# Tuning a minibinder against molybdenum cofactor guanylyltransferase

The target is molybdenum cofactor guanylyltransferase from the Brucella/Ochrobactrum group: MPNIKRIAGVIIAGGKSSRMQADGIAGDKFLQLLGAQTVLEQVAARISPQVDHLFINTNTDHHNLPDLSVSVIADTHCNHGGPLVGLKTAFEYARDFPFVLSVTADCPFIPQDLMSRLYERQQKTNAPIVIASSNGQLHPIFGLWKTDLLQPLNTWLEHTDKASVLAFARSIGFEVVDFPFQPLPKTTGIYDPFFNINKAEDLINARKLHEALQ

The starting design is a 63-residue minibinder: SKRASDFRFHSLKEYLDFATKFFKENPEEVTELDLEFYDLNVNGYEESLRRGPYGGEDYYDRY

The predicted pose of the binder on its target:
């Protein structure tokens, strides 16, 4: 039998919401409402159909999370922090999957063809890492990763001064898939599918986009 | 007539050039929503120029 495609998806949900709190919005930014659901729930709804198993990496108390009926996995102990440690945790948790698809919790409009396009490039190139880009910008957290990168990642973390996802990806080598701006259904407008929410203005704009996409 | 949904844009500058021309040539087809999202994209483009070619690497406000 040929290998069956099995993709584990991880939502990397972390970081301080300091810019959002300075704008007077309390709590984690991915727990803010976007329509009838939190930003986190909107991300989960977009990524869940694209993967075979979905989980969330966060150090936030799981009692503060909406009920998504998925596993919530905190970072493993490491001398480093940040999203690269979240990715390491994902490789450990999903070790029985050949690939991990990673996304962040602050991008509620990710492409519905994210996985299929990254996977197509991976299959054509046999690349260990495929990273999304849009608008002239790499999005290193939005990637398709071979899970057997865990050992190289552990070795890299032992020798690095800084746990950068992009620096690790560069040390291994990666392919890029560029995503076009997406159309809005009732206007001539477009949006970056990797639009992210960092500050209160972003949340206002995200709500406008959400309404236009209904 | 042609609308932005008929094209694939990979940069905001490419889109804004198209939309400016479209609005000038088709003023009766321009809605308030078109203008609202045009303004949003102008703001996004101006922000992208301030960030430079590597922009967005700090968008993950975790560390």
């Amino acid at each position: 039998m040929p290998n069956i495609k099995r993709i584990a998806g991880v939502i990397i949900a972390g970081g301080k919401s300091s810019r959002m709190q300075a704008d007077g919005i309390a709590g984690d930014k991915f727990l803010q409402l976007l329509g009838a659901q939190t930003v986190l729930e909107q991300v989960a709804a977009r990524i869940s159909p694209q993967v075979d198993h979905l989980f969330i990496n966060t150090n936030t108390d799981h009692h503060n999370l909406p009920d998504l009926s998925v596993s919530v996995i905190a970072d493993t102990h490491c001398n480093h922090g940040g999203p690269l440690v979240g990715l390491k945790t994902a490789f450990e948790y999903a070790r029985d999957f050949p690939f991990v698809l990673s996304v962040t919790a602050d991008c509620p409009f990710i492409p519905q063809d994210l996985m299929s396009r990254l996977y197509e490039r991976q299959q054509k190139t046999n690349a260990p890492i495929v990273i999304a880009s849009s608008n002239g910008q790499l999005h290193p957290i939005f990637g398709l990763w071979k899970t057997d990168l865990l050992q190289p990642l552990n070795t890299w973390l032992e020798h690095t001064d800084k746990a950068s996802v992009l620096a690790f990806a560069r040390s291994i080598g990666f392919e890029v898939v560029d995503f076009p701006f997406q159309p809005l259904p009732k206007t001539t407008g477009i949006y970056d599918p990797f639009f992210n929410i960092n500050k209160a203005e972003d949340l206002i704009n995200a709500r406008k986009l959400h309404e236009a996409l209904q | 007539s042609k609308r932005a949904s008929d094209f694939r844009f990979h940069s905001l500058k490419e889109y804004l050039d198209f939309a400016t021309k479209f609005f000038k040539e088709n003023p009766e087809e321009v809605t308030e929503l078109d203008l609202e999202f045009y303004d949003l994209n102008v703001n996004g483009y101006e922000e992208s120029l301030r960030r430079g070619p590597y922009g967005g690497e700090d968008y993950y406000d975790r560390y």

The site includes a target loop running from P180 to I190, a helix bearing N205, K208 and L209, and further loops around N135 and F195. The binder has two helices, with loops at both ends. Nothing here has been assayed: every structure and effect on binding is a computed prediction.

Each trial mutates the best design so far, and its mutations carry forward only if they improve on it.

## Trial 1: A4S and R51K

Do A4S and R51K make a stronger binder, a weaker one, or no difference?

Result: No real change is predicted. A4 rests against target T188, whereas serine hydrogen-bonds to the backbone of target T188 and G189. K51 grazes target Q137, where arginine has no steady partner. The added bonds bring no evident gain.

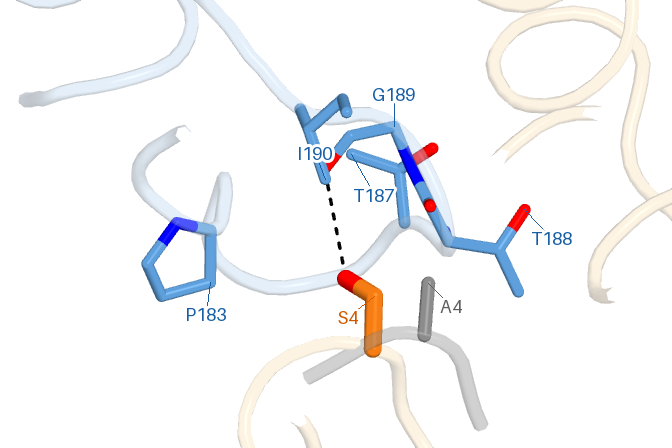
A4S beside target T188 and G189, with the old side chain gray, the new one orange and target residues blue. The close-ups each come from a single predicted structure, whose polar contacts are dashed; only those that persist from model to model count as bonds in the text.

## Trial 2: S11L and Y15H

Is the S11L, Y15H variant a weaker or stronger partner?

Result: Much weaker, the prediction suggests. Y15, in the first helix, lies against target T188 and I190 and hydrogen-bonds to the T188 backbone, while S11 only brushes the target. The variant cannot be placed reliably. Histidine may be too short to replace tyrosine, though S11L could also contribute.

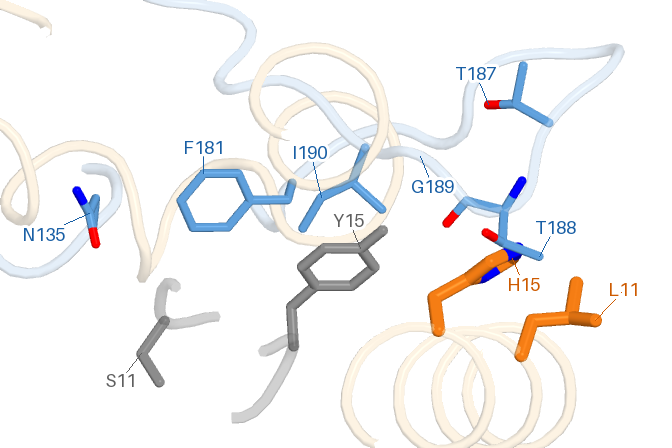
Y15H and S11L laid onto the earlier pose, with target N135, F181, T188 and I190.

## Trial 3: S11T and R62D

Are S11T and R62D a good or bad idea for binding?

Result: Neither, really. Predicted binding holds steady. Threonine, like serine, skims target N135 and F181. The binder shifts, and position 62 trades faint contacts around target G14 for others near K29 and D106, perhaps too loose for the charge reversal to matter.

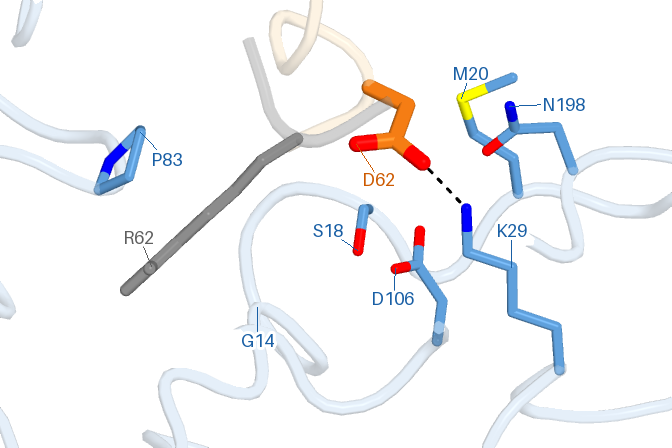
R62D among target G14, S18, K29, D106 and N198.

## Trial 4: F37Y and D61S

Is the effect of F37Y with D61S enhancing, neutral or detrimental?

Result: Detrimental to predicted affinity. F37, in the second helix, nestles among target L184, K208, L209 and A212, while D61 only grazes target K16. The variant's pose is uncertain, but a hydroxyl plausibly fits poorly in that largely nonpolar pocket.

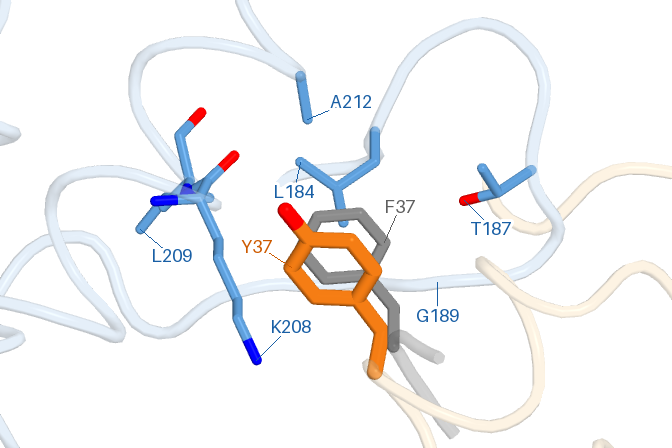
F37Y with target L184, K208, L209 and A212.

## Trial 5: L12M and D34Y

Where do L12M and D34Y belong: stronger binder, weaker binder or no change?

Result: A far weaker binder, as modelled. Beforehand, L12 leans on target F181, and D34 hydrogen-bonds to both the side chain and backbone of target T188. No dependable pose emerges afterward. Bulky tyrosine probably cannot reproduce those bonds, but methionine's share is unknown.

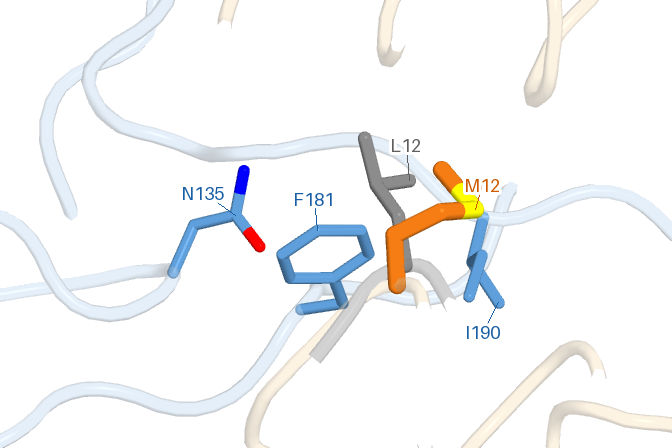
L12M near target N135, F181 and I190.

## Trial 6: R51L and Y59R

Do R51L and Y59R make a weaker or stronger partner?

Result: Apparently neither, by prediction. Position 51 has no stable contact either way. In the binder's tail, Y59 skims target Q137 and H139, whereas arginine lies against target N196 and hydrogen-bonds to it. The contacts do not explain why this brings no benefit.

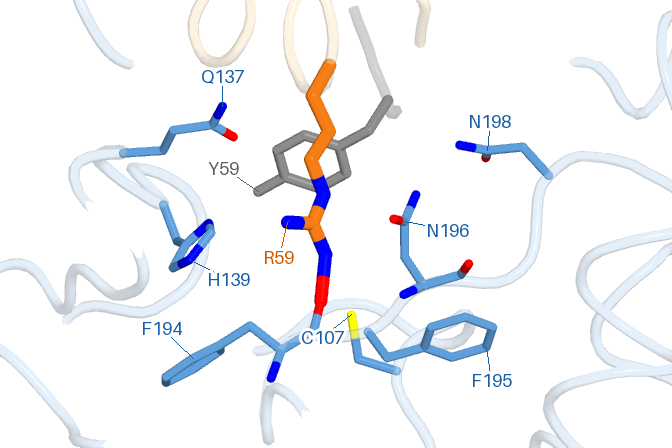
Y59R with target Q137, H139 and N196.

## Trial 7: Y59T and Y60M

How about Y59T with Y60M: good idea or bad?

Result: Neither, as computed binding stays about level. Threonine gives up the light touch of Y59 on target Q137 and H139, and position 60 has no lasting contact before or after. Both tail rings seem dispensable.

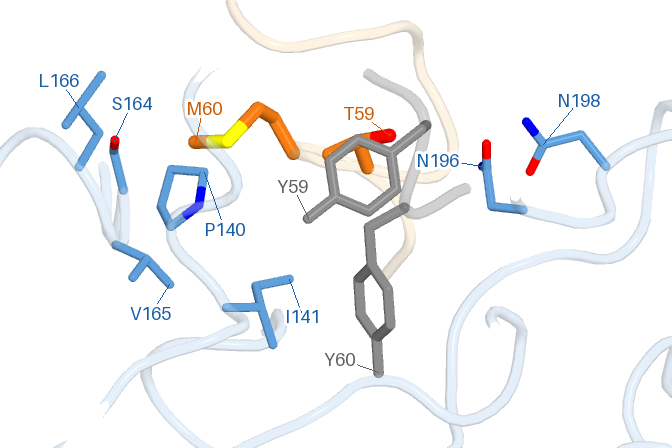
Y59T and Y60M with target P140, I141, L166 and N196.

## Trial 8: F18W and L40M

Should F18W with L40M be classed as enhancing, neutral or detrimental?

Result: Enhancing, in predicted affinity. Tryptophan reaches target T188, which F18 does not steadily touch. L40 meets only target N205, while methionine extends to K208 and L209 as well. Longer reach from both helices may improve packing, though neither mutation is tested alone. Both carry forward in the best design so far.

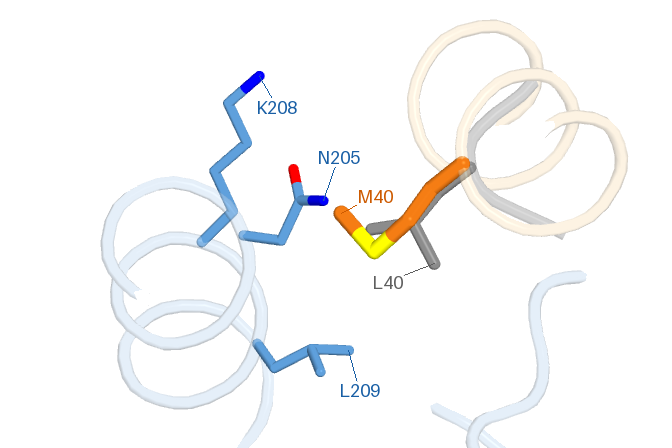
L40M beside target N205, K208 and L209.

## Trial 9: F23W and M40R

Do F23W and M40R leave the binder stronger, weaker or unchanged?

Result: Much weaker, according to the prediction. Arginine keeps target N205 but loses methionine's packing against K208 and L209, and the binder shifts. W23 hydrogen-bonds to target T188, which F23 merely brushes. A positive charge near target K208 is a plausible problem, though the larger ring may also disturb the fit.

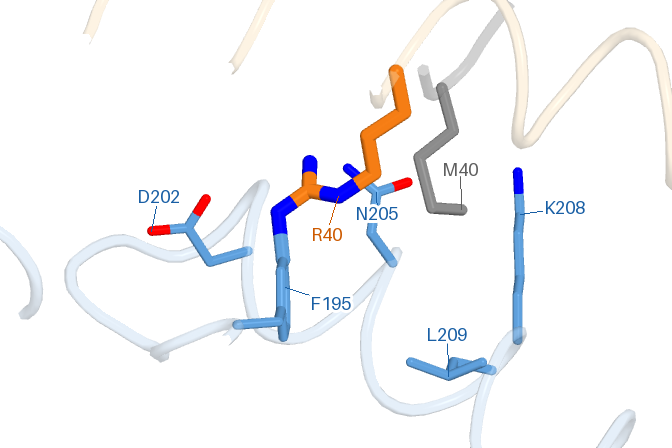
M40R with target D202, N205, K208 and L209.

## Trial 10: R8Y

Is the R8Y variant a weaker or stronger partner?

Result: Neither, the modelling suggests. In the binder's opening loop, R8 rests on target P180, while tyrosine only grazes target F181. Elsewhere, binder Y54 picks up target L166. Either the arginine contact matters little or the changes offset each other.

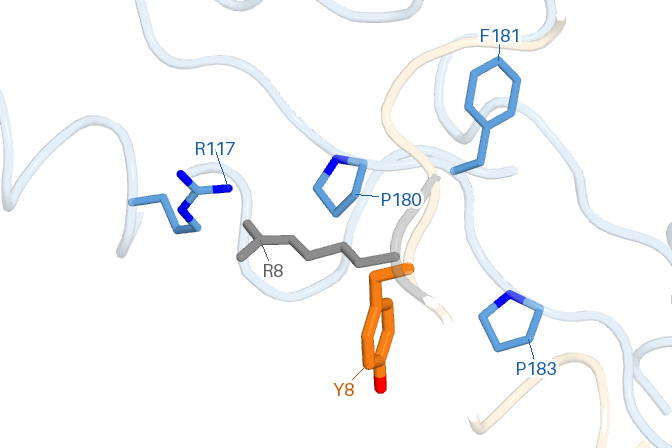
R8Y near target P180, F181 and P183.

## Trial 11: G44L

Is G44L a good or bad idea for binding?

Result: A good idea, since predicted affinity rises. Glycine makes no steady contact from this spot in the second helix, but leucine packs against target F195. Covering that aromatic ring probably helps, and leucine also favors a helix more than glycine does. Binder F9 gains packing on target F181 too. G44L joins the best design so far.

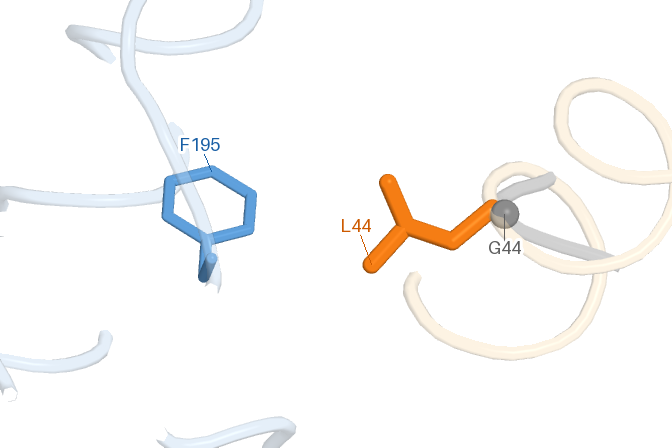
G44L beside target F195.

## Trial 12: D34A and D58L

Are D34A and D58L enhancing, neutral or detrimental?

Result: Strongly detrimental to computed affinity. Alanine loses the hydrogen bonds from D34 to target T188, and binder Y15, L33 and F37 lose packing on the same loop. Position 58 has no stable contact in either form. Together with trial 5, this points to D34 as an anchor, although neither trial changes it alone.

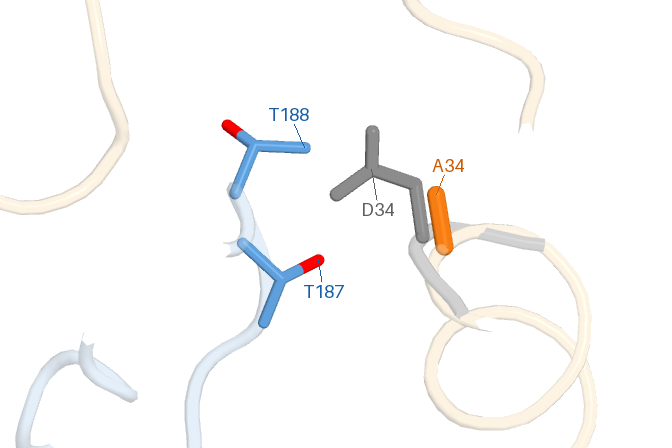
D34A with target T187 and T188.

## Trial 13: R62V

Does R62V give a stronger binder, a weaker binder or no change?

Result: Essentially no change is expected. Arginine brushes target P83, and valine brushes target G81 and G82. The pose moves and binder Y63 loses target I12, G14 and G15, suggesting that these tail contacts contribute little.

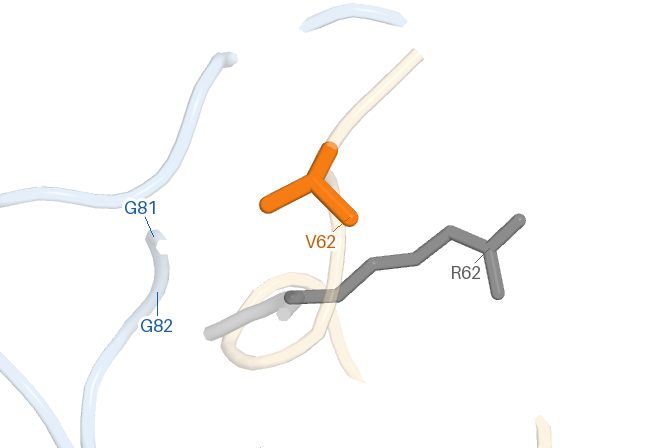
R62V near target G81 and G82, with the old binder laid onto the new pose.

## Trial 14: F9M and Y60N

Is the partnership weaker or stronger with F9M and Y60N?

Result: Weaker, it appears from the prediction. M9 keeps the backbone hydrogen bond with target F181 but loses the ring's packing on F181 and I190. N60 swaps tyrosine's packing on target K162 for glancing contacts. Since position 60 tolerates methionine in trial 7, F9M is the likelier cause, though that is unproven.

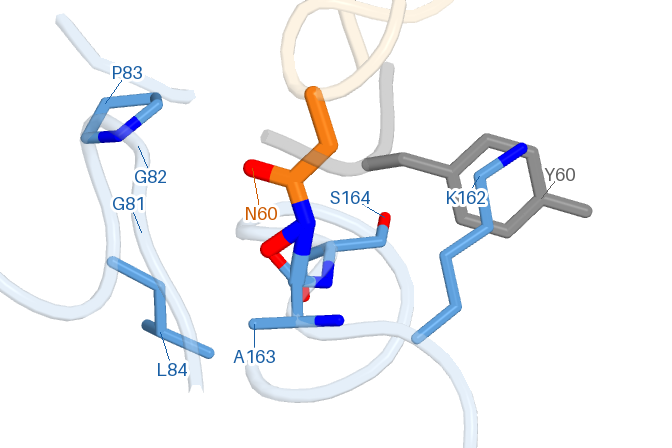
Y60N among target P83, K162 and S164.

## Trial 15: D61Y

What about D61Y: good for binding, or bad?

Result: Neither, with modelled binding about the same. D61 only skims target P83 and A163, and tyrosine finds no regular partner. A larger side chain seems to offer nothing at this loosely engaged tail position.

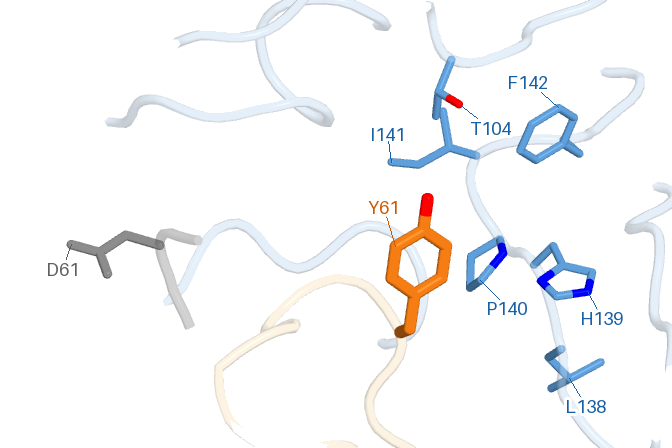
D61Y with target T104, H139 and I141, the old binder laid onto the new pose.

## Trial 16: D61S and Y63W

Does D61S with Y63W count as enhancing, neutral or detrimental?

Result: Neutral for predicted affinity. In a shifted pose, W63 keeps target I12, G14 and P83 while exchanging G15 and G82 for I141, apparently an even trade. S61 loses aspartate's faint contacts. Its tolerance here adds to the suspicion on F37Y in trial 4.

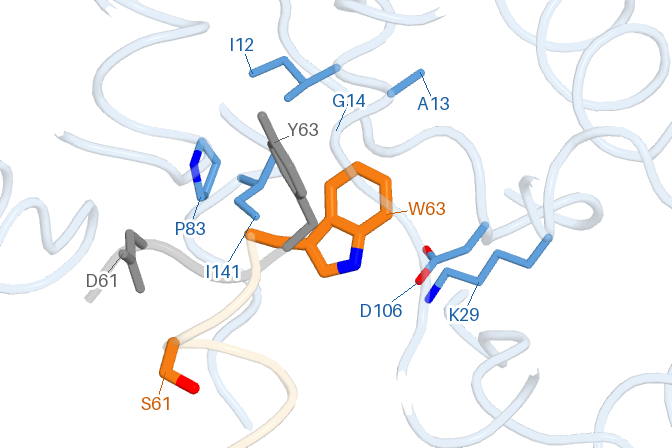
Y63W and D61S with target I12, G14, P83 and I141.

## Trial 17: R3Q and L12Y

Stronger, weaker or unchanged: what do R3Q and L12Y produce?

Result: A stronger binder is predicted. Y12 keeps leucine's contact with target F181 and its backbone hydrogen bond to target N135, and adds packing on N135. Binder H10 and S11 now engage that asparagine too, although F9 loses its packing. Q3 trades arginine's contact with target T188 for light touches nearby. A closer fit around target N135 may explain the gain, but neither mutation is isolated. Both carry forward.

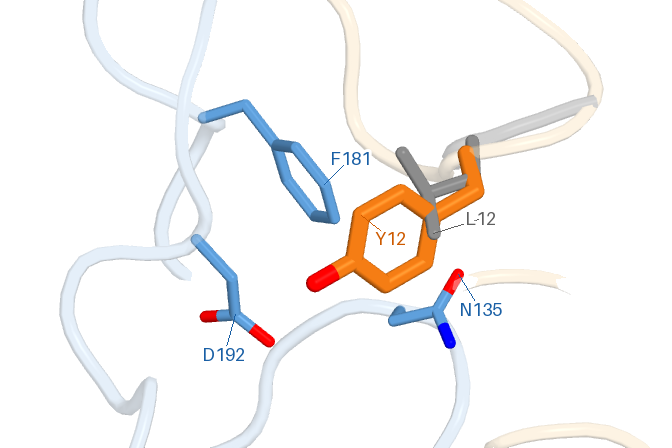
L12Y with target N135, F181 and D192.

## Trial 18: Y63R

Does Y63R make a weaker or stronger partner?

Result: Apparently neither, as computed. Y63 sits against target P83, T104 and I141 and hydrogen-bonds to T104, while arginine holds none of these. The contacts alone do not explain this tolerance, though a chain end may be too mobile to contribute much.

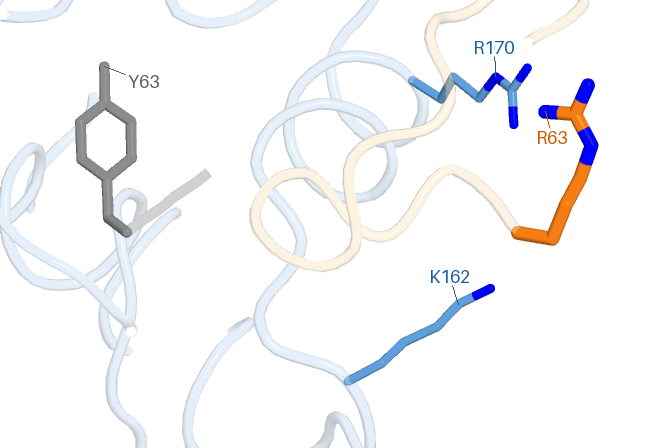
Y63R with target K162 and R170, the old binder laid onto the new pose.

## The best design: R3Q, L12Y, F18W, L40M and G44L

The trial 17 variant is best overall, and is predicted to bind far better than the start: SKQASDFRFHSYKEYLDWATKFFKENPEEVTELDLEFYDMNVNLYEESLRRGPYGGEDYYDRY

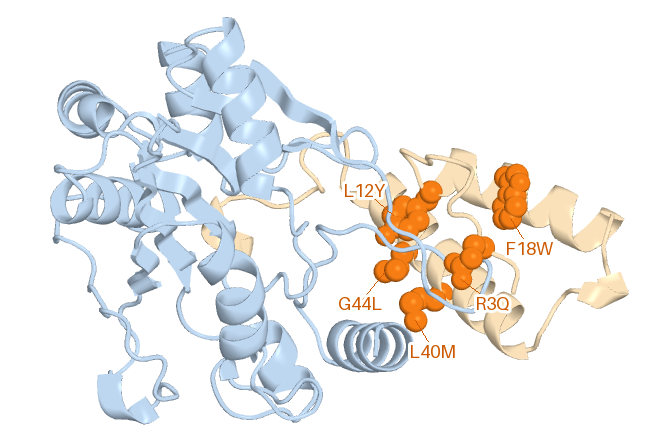
The final complex, with the target pale blue, the binder pale orange and side chains that differ from the start as orange spheres.

## What this target wants

The predictions favor a close grip on the target loop around T188. That appears to call for a short hydrogen-bonding aspartate at binder position 34, tyrosine at 15 to both pack and bond, and phenylalanine at 37 in the pocket between the target's loop and helix.

Around that core, they favor large, uncharged side chains: leucine at 44 against target F195, methionine at 40 along the target helix, tryptophan at 18 by target T188, and tyrosine at 12 between target N135 and F181. Only G44L is tested alone, so the other preferences are inferred from paired mutations.

The predictions argue for caution about replacing binder D34, Y15 or F9, adding a hydroxyl at 37, or putting a positive charge at 40. Mutations confined to the tail change predicted binding little, even when its contacts look convincing.